Reshaping a nanobody against an SsgA family regulator

The target is an SsgA family sporulation and cell division regulator from Streptosporangiaceae. Its site spans helices, strands and loops, with acidic side chains lying among hydrophobic ones. The binder is a 125-residue nanobody. All structures and binding effects described here are computed, and none is measured.

Target sequence: MTSQVRTRLTLWNVDRPEEPIVATAVYSPADPYAMRLSFPGLGEPWTFARALLAEGLEEPVGDGDVRIAPAEAEDWIEIVLFSGQPRECRLFAPRDQVTSFVDRCFRLVPLGREDEWIDWDRQIALIRGVA

Starting nanobody: EVQLQASGGGFVQPGGSLRLSCAASGYTSSTRIVGWFRQAPGKEREFVSAIEGRILQRTYYADSVKGRFTISRDNSKNTVYLQMNSLRAEDTATYYCAPYRVGRVGGRYRPILYWGQGTQVTVSS

Structure prediction before any mutation:
């Protein structure tokens, strides 16, 4: 049984319409509130709340330099990275791909049950080690 | 910052029913996900139920209440309800509702929950 959700998202940048980007979205119960979005040839993945992606299916939402919203065309979801910065990047993903990923994430770990996947003994040990 | 107030608690016999309400006490535009939690004396606060979305409302339940409790939302009143049926003694607790928000705390994503006053539910013969 796999313990994570992984899918490819085909992303389109309006500034480079001939070069779609195939990114990888990953969700793991080991970090139950977050998801990762990885781009080919780039180093660290983008990490943000899985709930942000879910909310962005219905309304514009943001957290820090990531914003997610329904696009003007109903089949697309806009994902903005480096929001409010000179290297701001607007990407469009198929709504069906994003919706499928969100549904699979919440099926794996339902909303409200994220803390059941946290190793409290390890978390307490980490707090003691820092204190 | 959103404050949500829970109401509708009371005394009820085992097998009885209550409906709790959760409403904003001020201006808000950010209550897309609302959670119900409860805390019995001497126990940690635990998740009960949540509702997500305005059009395609997705609902979630703890195993201990599934099949007995129903969460719902009235978008025109900006109010979330928790219908509690077939109540048992172990459901006795103070019930709280909060906007379910997740933010970055110390480099990790964690819930950021702002608790209003709770409402007492007591199930006793």
């Amino acid at each position: 049984m796999t313990s994570q959700v992984r899918t490819r998202l085909t992303l389109w940048n309006v500034d480079r319409p001939e070069e779609p980007i195939v990114a990888t979205a990953v969700y793991s119960p080991a970090d139950p509130y977050a998801m990762r979005l990885s781009f080919p040839g780039l180093g660290e993945p983008w990490t943000f709340a899985r709930a942000l992606l879910a909310e962005g299916l219905e309304e514009p939402v943001g957290d820090g330099d990531v914003r997610i919203a329904p696009a003007e065309a109903e089949d697309w979801i806009e994902i903005v990275l480096f929001s409010g910065q000179p290297r701001e990047c607007r990407l469009f993903a198929p709504r069906d791909q994003v919706t499928s990923f969100v549904d699979r994430c919440f099926r794996l770990v339902p909303l409200g049950r994220e803390d059941e996947w946290i190793d409290w003994d390890r978390q307490i040990a980490l707090i003691r080690g820092v204190a | 910052e959103v404050q949500l107030q829970a109401s509708g608690g009371g005394f009820v016999q085992p097998g009885g029913s209550l409906r709790l309400s959760c409403a904003a006490s001020g201006y808000t535009s950010s209550t897309r996900i609302v959670g119900w939690f409860r805390q019995a004396p001497g126990k940690e606060r635990e998740f009960v139920s949540a509702i997500e979305g305005r059009i395609l409302q997705r609902t979630y339940y703890a195993d201990s209440v599934k099949g007995r409790f129903t969460i719902s939302r009235d978008n025109s009143k900006n109010t979330v309800y928790l219908q509690m049926n077939s109540l048992r003694a172990e459901d006795t607790a103070t019930y709280y509702c909060a906007p379910y928000r997740v933010g970055r705390v110390g480099g990790r994503y964690r819930p950021i929950l702002y608790w209003g006053q709770g409402t007492q539910v007591t199930v006793s013969s």

Numbering runs sequentially along each chain, without an antibody scheme. Changes are always in the nanobody, and each mutant is built on and compared with the baseline, the best design so far.

1. Problem: What do E52L and R58P do together in CDR2? Solution: They are predicted to impair binding. The mutant has no reliable pose. Binder E52 only grazes target A54 and L111, but binder R58 forms a salt bridge with target D103. Proline gives up that charge and constrains the backbone, which may explain the loss.

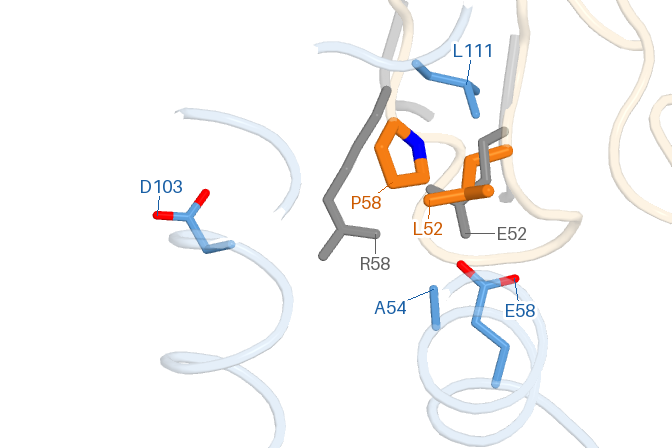
E52L and R58P near target A54, E58, D103 and L111, with old side chains gray, new ones orange and target residues blue. Each close-up shows one of several predicted models, with close polar atoms joined by dashes; the description keeps to bonds found in a majority of the models.

2. Problem: How does Y100R in CDR3 fare? Solution: It is predicted to bind much more weakly. The tyrosine rests against target L111 and hydrogen-bonds to target E114. Arginine might seem a good partner for that glutamate, but no dependable pose emerges, suggesting that a ring suits this spot better than a charge.

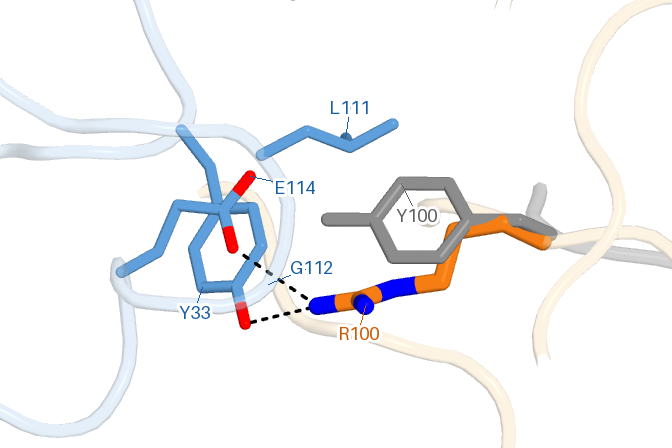
Y100R with target Y33, L111, G112 and E114.

3. Problem: What follows from V102Q and P111T, both in CDR3? Solution: The predicted effect is strongly negative. Binder V102 and P111 both touch target Y33, and the valine also reaches target A49. Polar replacements plausibly suit this patch poorly, though the pose is too uncertain to say which matters more.

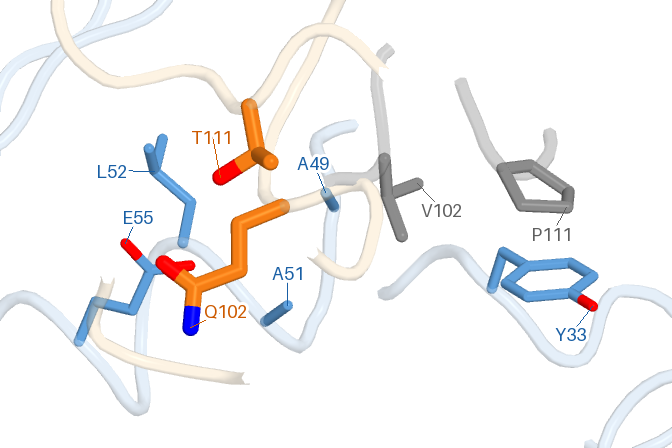
V102Q and P111T laid onto the earlier pose, with target Y33, A49 and E55.

4. Problem: What about E52F in CDR2 with Y109R in CDR3? Solution: The pair is predicted to impair binding severely. Binder Y109 lies across target Y33, A34, T47, F48 and A49 and hydrogen-bonds to the T47 backbone. Losing that broad ring contact could explain why the mutant cannot be placed reliably, but E52F may contribute.

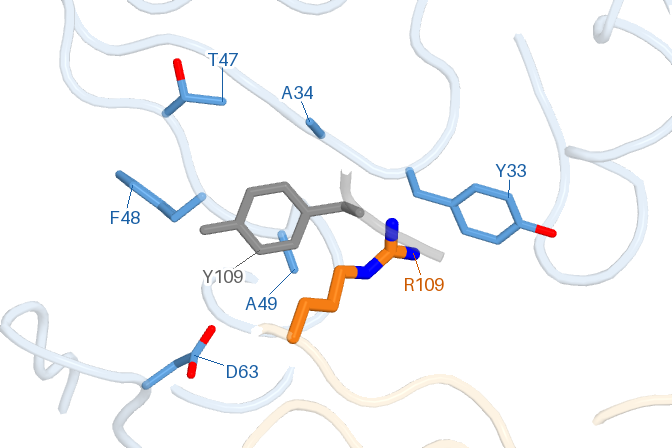
Y109R laid onto the earlier pose, with target Y33, A34, T47, F48 and A49.

5. Problem: How do I33S in CDR1 and Y100F in CDR3 combine? Solution: Predicted binding is far weaker. Serine removes most of a side chain touching target E55 and L111, while phenylalanine lacks the hydroxyl that bonds to target E114. Without a trustworthy pose or separate tests, this mutant cannot apportion the loss.

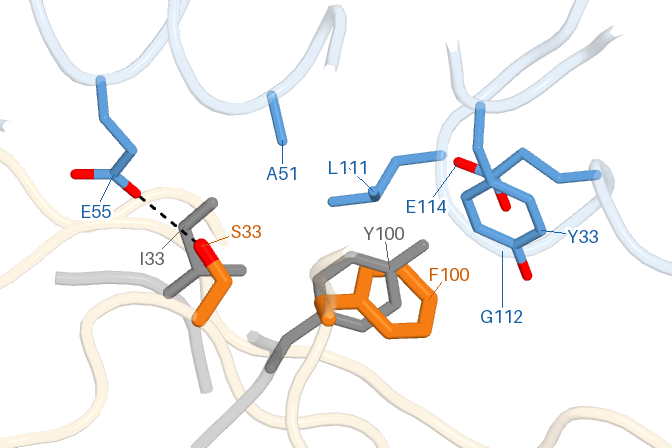
I33S and Y100F near target E55, L111 and E114.

6. Problem: What happens when E52L is paired with I112Y in CDR3? Solution: The pair is predicted to improve binding. Where glutamate made little contact, leucine nestles against target A54, F106 and L111. Binder I55 also gains a backbone hydrogen bond to target E58, while binder I33 leaves target L111. Neither residue at binder position 112 touches the target steadily, so the hydrophobic fit is the likelier cause, though it is not isolated. It also casts suspicion on R58P in mutant 1. Both changes enter the baseline.

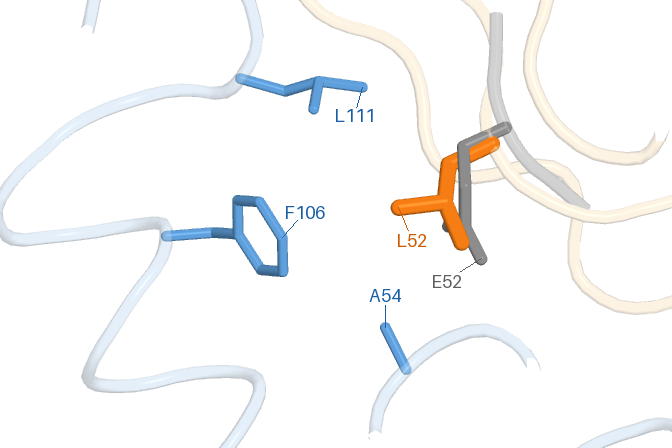
E52L with target A54, F106 and L111.

7. Problem: What does L52I, a swap between isomers, do? Solution: It is predicted to bind much more weakly. Isoleucine keeps target A54 but loses F106 and L111, and binder R54 loses its backbone hydrogen bond to target E58. Branching nearer the backbone appears to be the wrong shape for this patch.

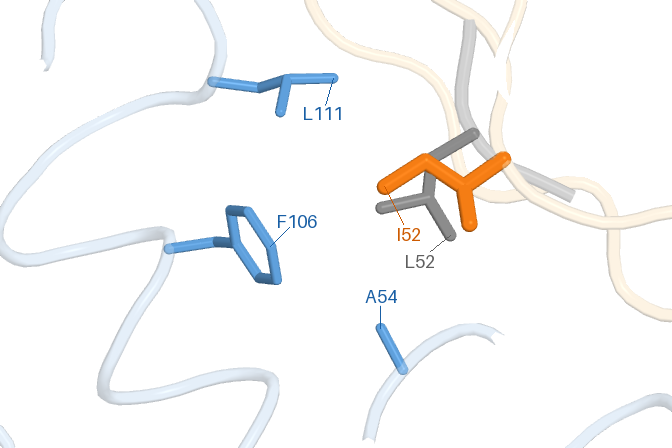
L52I with target A54, F106 and L111.

8. Problem: What comes of R32Y and I33R in CDR1? Solution: The predicted effect is large and negative. Binder R32 forms salt bridges with target E55 and E59, and binder I33 touches that same E55. The mutant has no credible pose, so an arginine one position along apparently does not make up for what is removed.

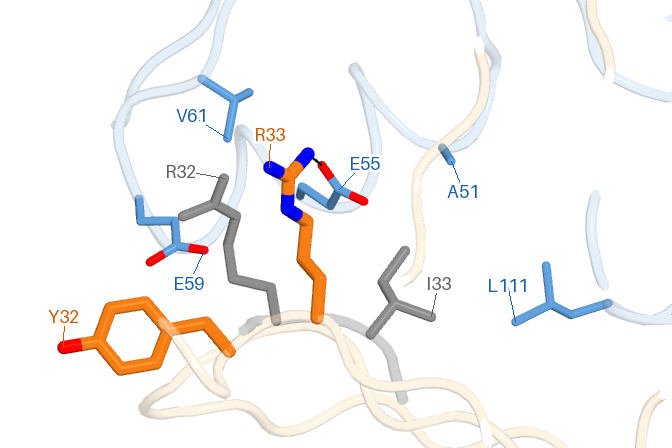
R32Y and I33R near target E55, E59 and V61.

9. Problem: How does R54S in CDR2 fare with Y109F? Solution: Together they are predicted to impair binding sharply. Serine gives up the salt bridge to target E59, and its backbone bonds to that residue instead of target E58. Phenylalanine keeps the ring contacts but drops the hydrogen bond to target T47. Binder L52 also slips off target L111. Either change could be responsible.

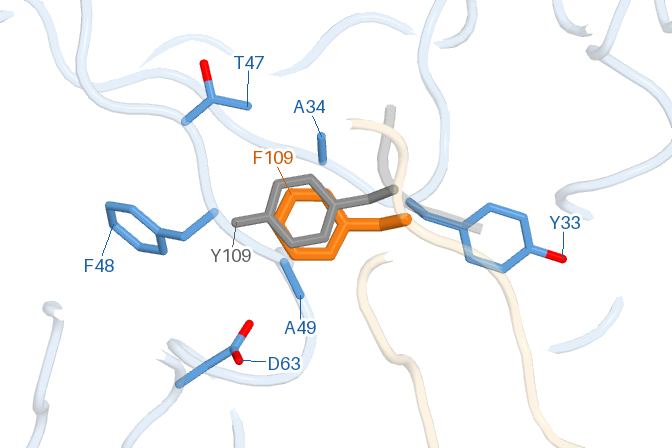
Y109F with target Y33, A34, T47, F48 and A49.

10. Problem: What is the effect of L52K and G53H in CDR2? Solution: The mutant is predicted to bind far more weakly. Histidine adds hydrogen bonds to target E58 and the A54 backbone, but lysine retains only target F106 from the hydrophobic patch. Binder R54 also loses its salt bridge to target E59. The new bonds seemingly cannot offset these losses.

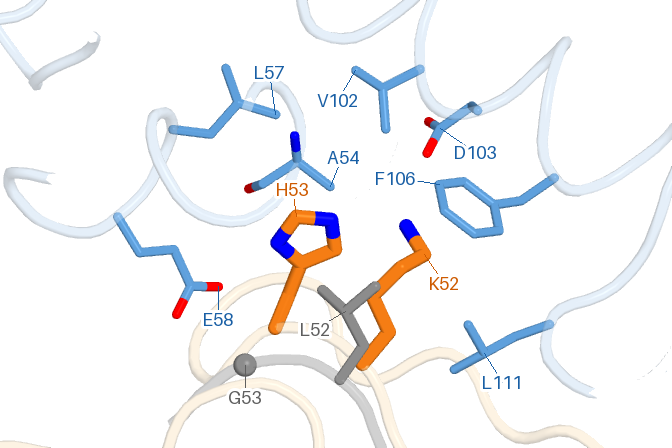
L52K and G53H near target A54, E58, F106 and L111.

11. Problem: What does Y100F do alone? Solution: It is predicted to improve binding. The ring stays against target Y33 and L111 and now meets G112, while the hydrogen bond to target E114 disappears. Nonpolar packing seems to matter more here than that bond. This points toward I33S as the trouble in mutant 5, although the baseline differs. Y100F is carried forward.

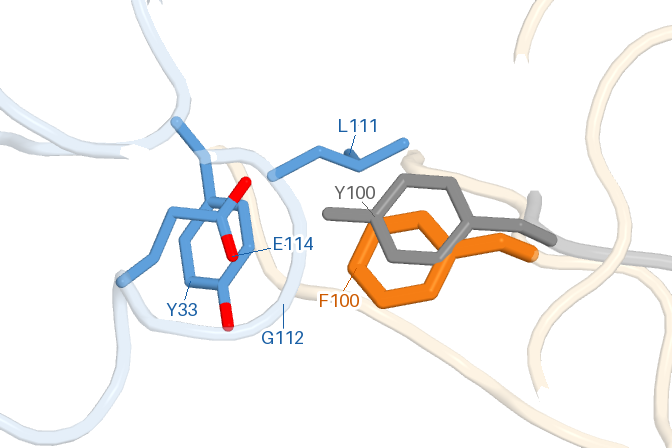
Y100F with target Y33, L111, G112 and E114.

12. Problem: How does the larger ring of Y109W fare? Solution: The predicted effect is negative. Tryptophan still covers target A34, T47, F48 and A49, but loses target Y33 and the hydrogen bond to the T47 backbone. The extra bulk apparently does not repay those contacts.

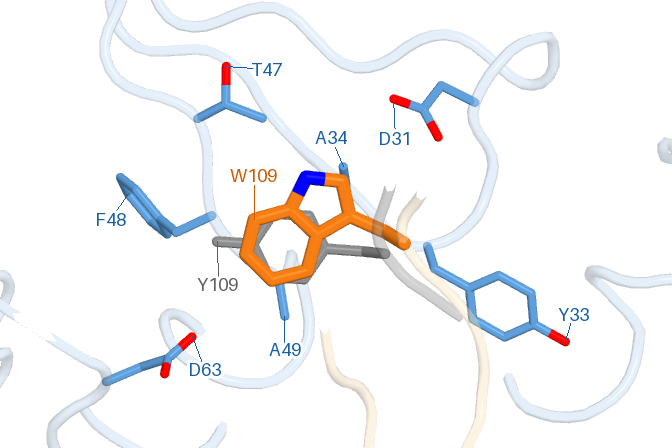
Y109W with target Y33, A34, T47, F48 and A49.

13. Problem: What does the charge reversal R108E do in CDR3? Solution: It is predicted to impair binding greatly. In this baseline the arginine forms a salt bridge with target D31. Glutamate would probably repel that aspartate, though no firm pose is available to show it.

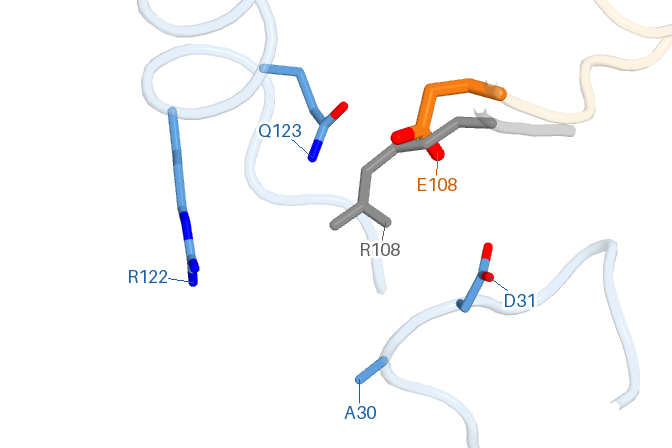
R108E near target D31, R122 and Q123.

14. Problem: What happens when I33T accompanies Y109W? Solution: The mutant is predicted to bind more tightly. Threonine hydrogen-bonds to target E55, which isoleucine merely touched, and tryptophan makes the same contacts as in mutant 12. Since Y109W alone is unfavorable on this baseline, I33T makes the difference. Given the result with serine, threonine's branched shape may matter alongside its hydroxyl. Both changes join the baseline.

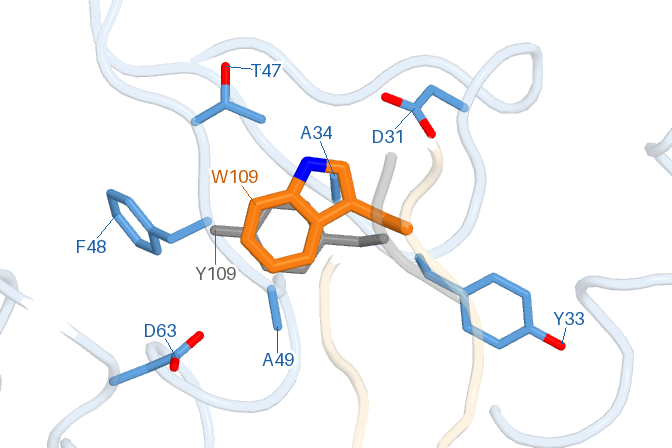
Y109W with target D31, Y33, A34, T47, F48 and A49.

15. Problem: What do L56R in CDR2 and the reversion F100Y produce? Solution: Predicted binding falls steeply. Arginine loses leucine's backbone hydrogen bond to target E58 and sits near the like-charged target R95. Tyrosine regains target E114 but leaves target Y33, and binder L52 loses target F106 and L111. Both changes may contribute.

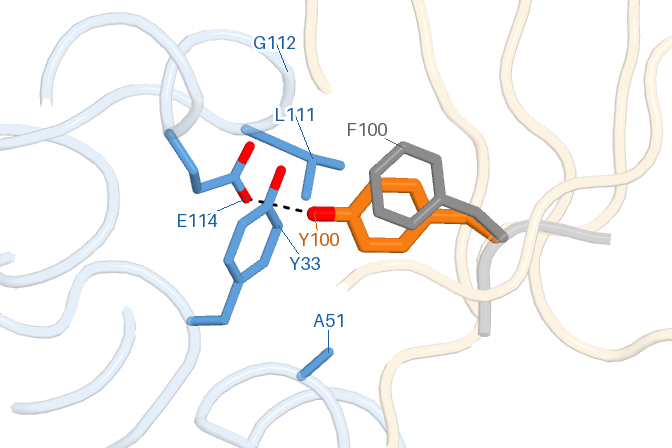
F100Y with target Y33, L111, G112 and E114.

16. Problem: How does L56A fare? Solution: It is predicted to bind more weakly. The backbone hydrogen bond to target E58 survives, but alanine no longer lies against that residue. Leucine's side chain therefore seems to add useful contact of its own.

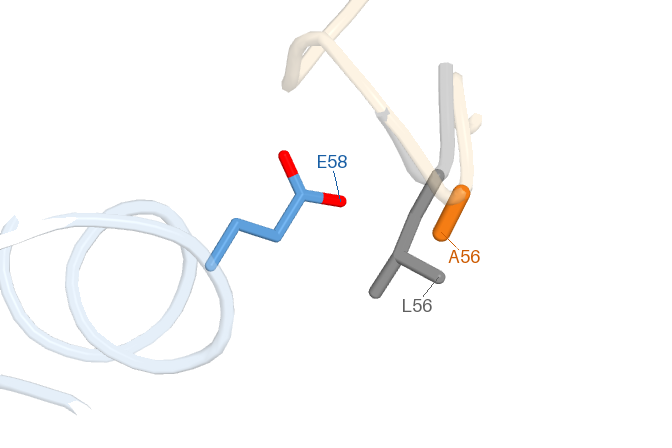
L56A beside target E58.

17. Problem: What results from L56V with V102G? Solution: The predicted effect is strongly negative. Valine shortens the side chain beside target E58, while glycine removes the one touching target Y33 and A49 and may loosen CDR3. No convincing pose remains, and the two effects cannot be separated.

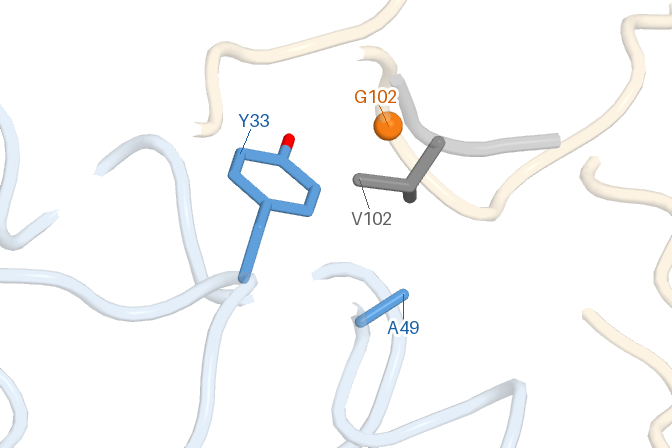
V102G with target Y33 and A49.

18. Problem: What does V102W do? Solution: It is predicted to leave binding about the same. Tryptophan keeps target Y33 and A49 and adds A51. Nearby, binder F100 loses target Y33, while binder W109 gains it but loses target T47. Gains and losses may cancel, and the baseline stays.

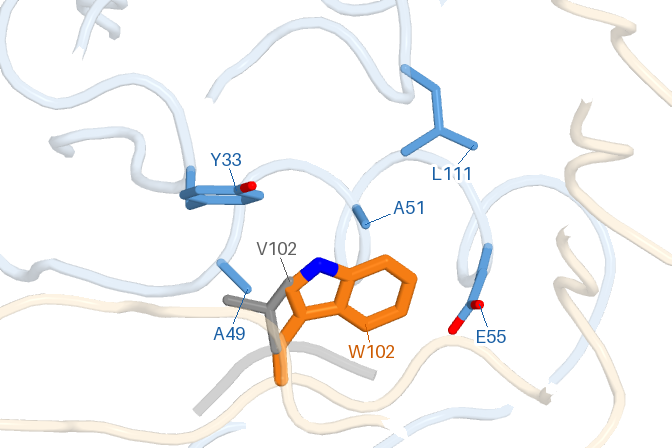
V102W with target Y33, A49 and A51.

The best design is mutant 14, carrying I33T, E52L, Y100F, Y109W and I112Y. It is predicted to bind far more tightly than the start, with a confidently modelled interface.

Final nanobody: EVQLQASGGGFVQPGGSLRLSCAASGYTSSTRTVGWFRQAPGKEREFVSAILGRILQRTYYADSVKGRFTISRDNSKNTVYLQMNSLRAEDTATYYCAPFRVGRVGGRWRPYLYWGQGTQVTVSS

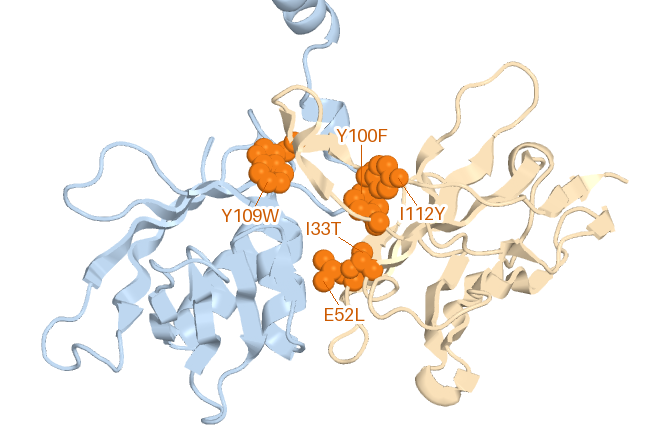
The final complex, with the target pale blue, the nanobody pale orange and side chains that differ from the start as orange spheres.

The predictions favor a binder that covers the target's hydrophobic patches with well-shaped side chains. Leucine at binder position 52 fits target A54, F106 and L111, phenylalanine at 100 meets target Y33 and L111, and framework Y60 supports the same region. Binder position 109 favors an aromatic ring over target A34 and T47 to A49, with no evidence that tryptophan beats tyrosine. Position 102 accepts valine or tryptophan.

Around these patches, the predictions favor partners for the target's acids: binder T33 for E55, binder R32 and R54 for E59, and binder R58 for D103. Binder R108 lies near target D31 and Q123. The CDR2 backbone bonds to target E58, helped by leucine at binder position 56.

They argue against isoleucine at binder position 52, arginine at 100, alanine at 56 and glutamate at 108. Less certainly, since the changes come in pairs, they also disfavor removing the interface arginines or putting charged or polar side chains on the hydrophobic patches.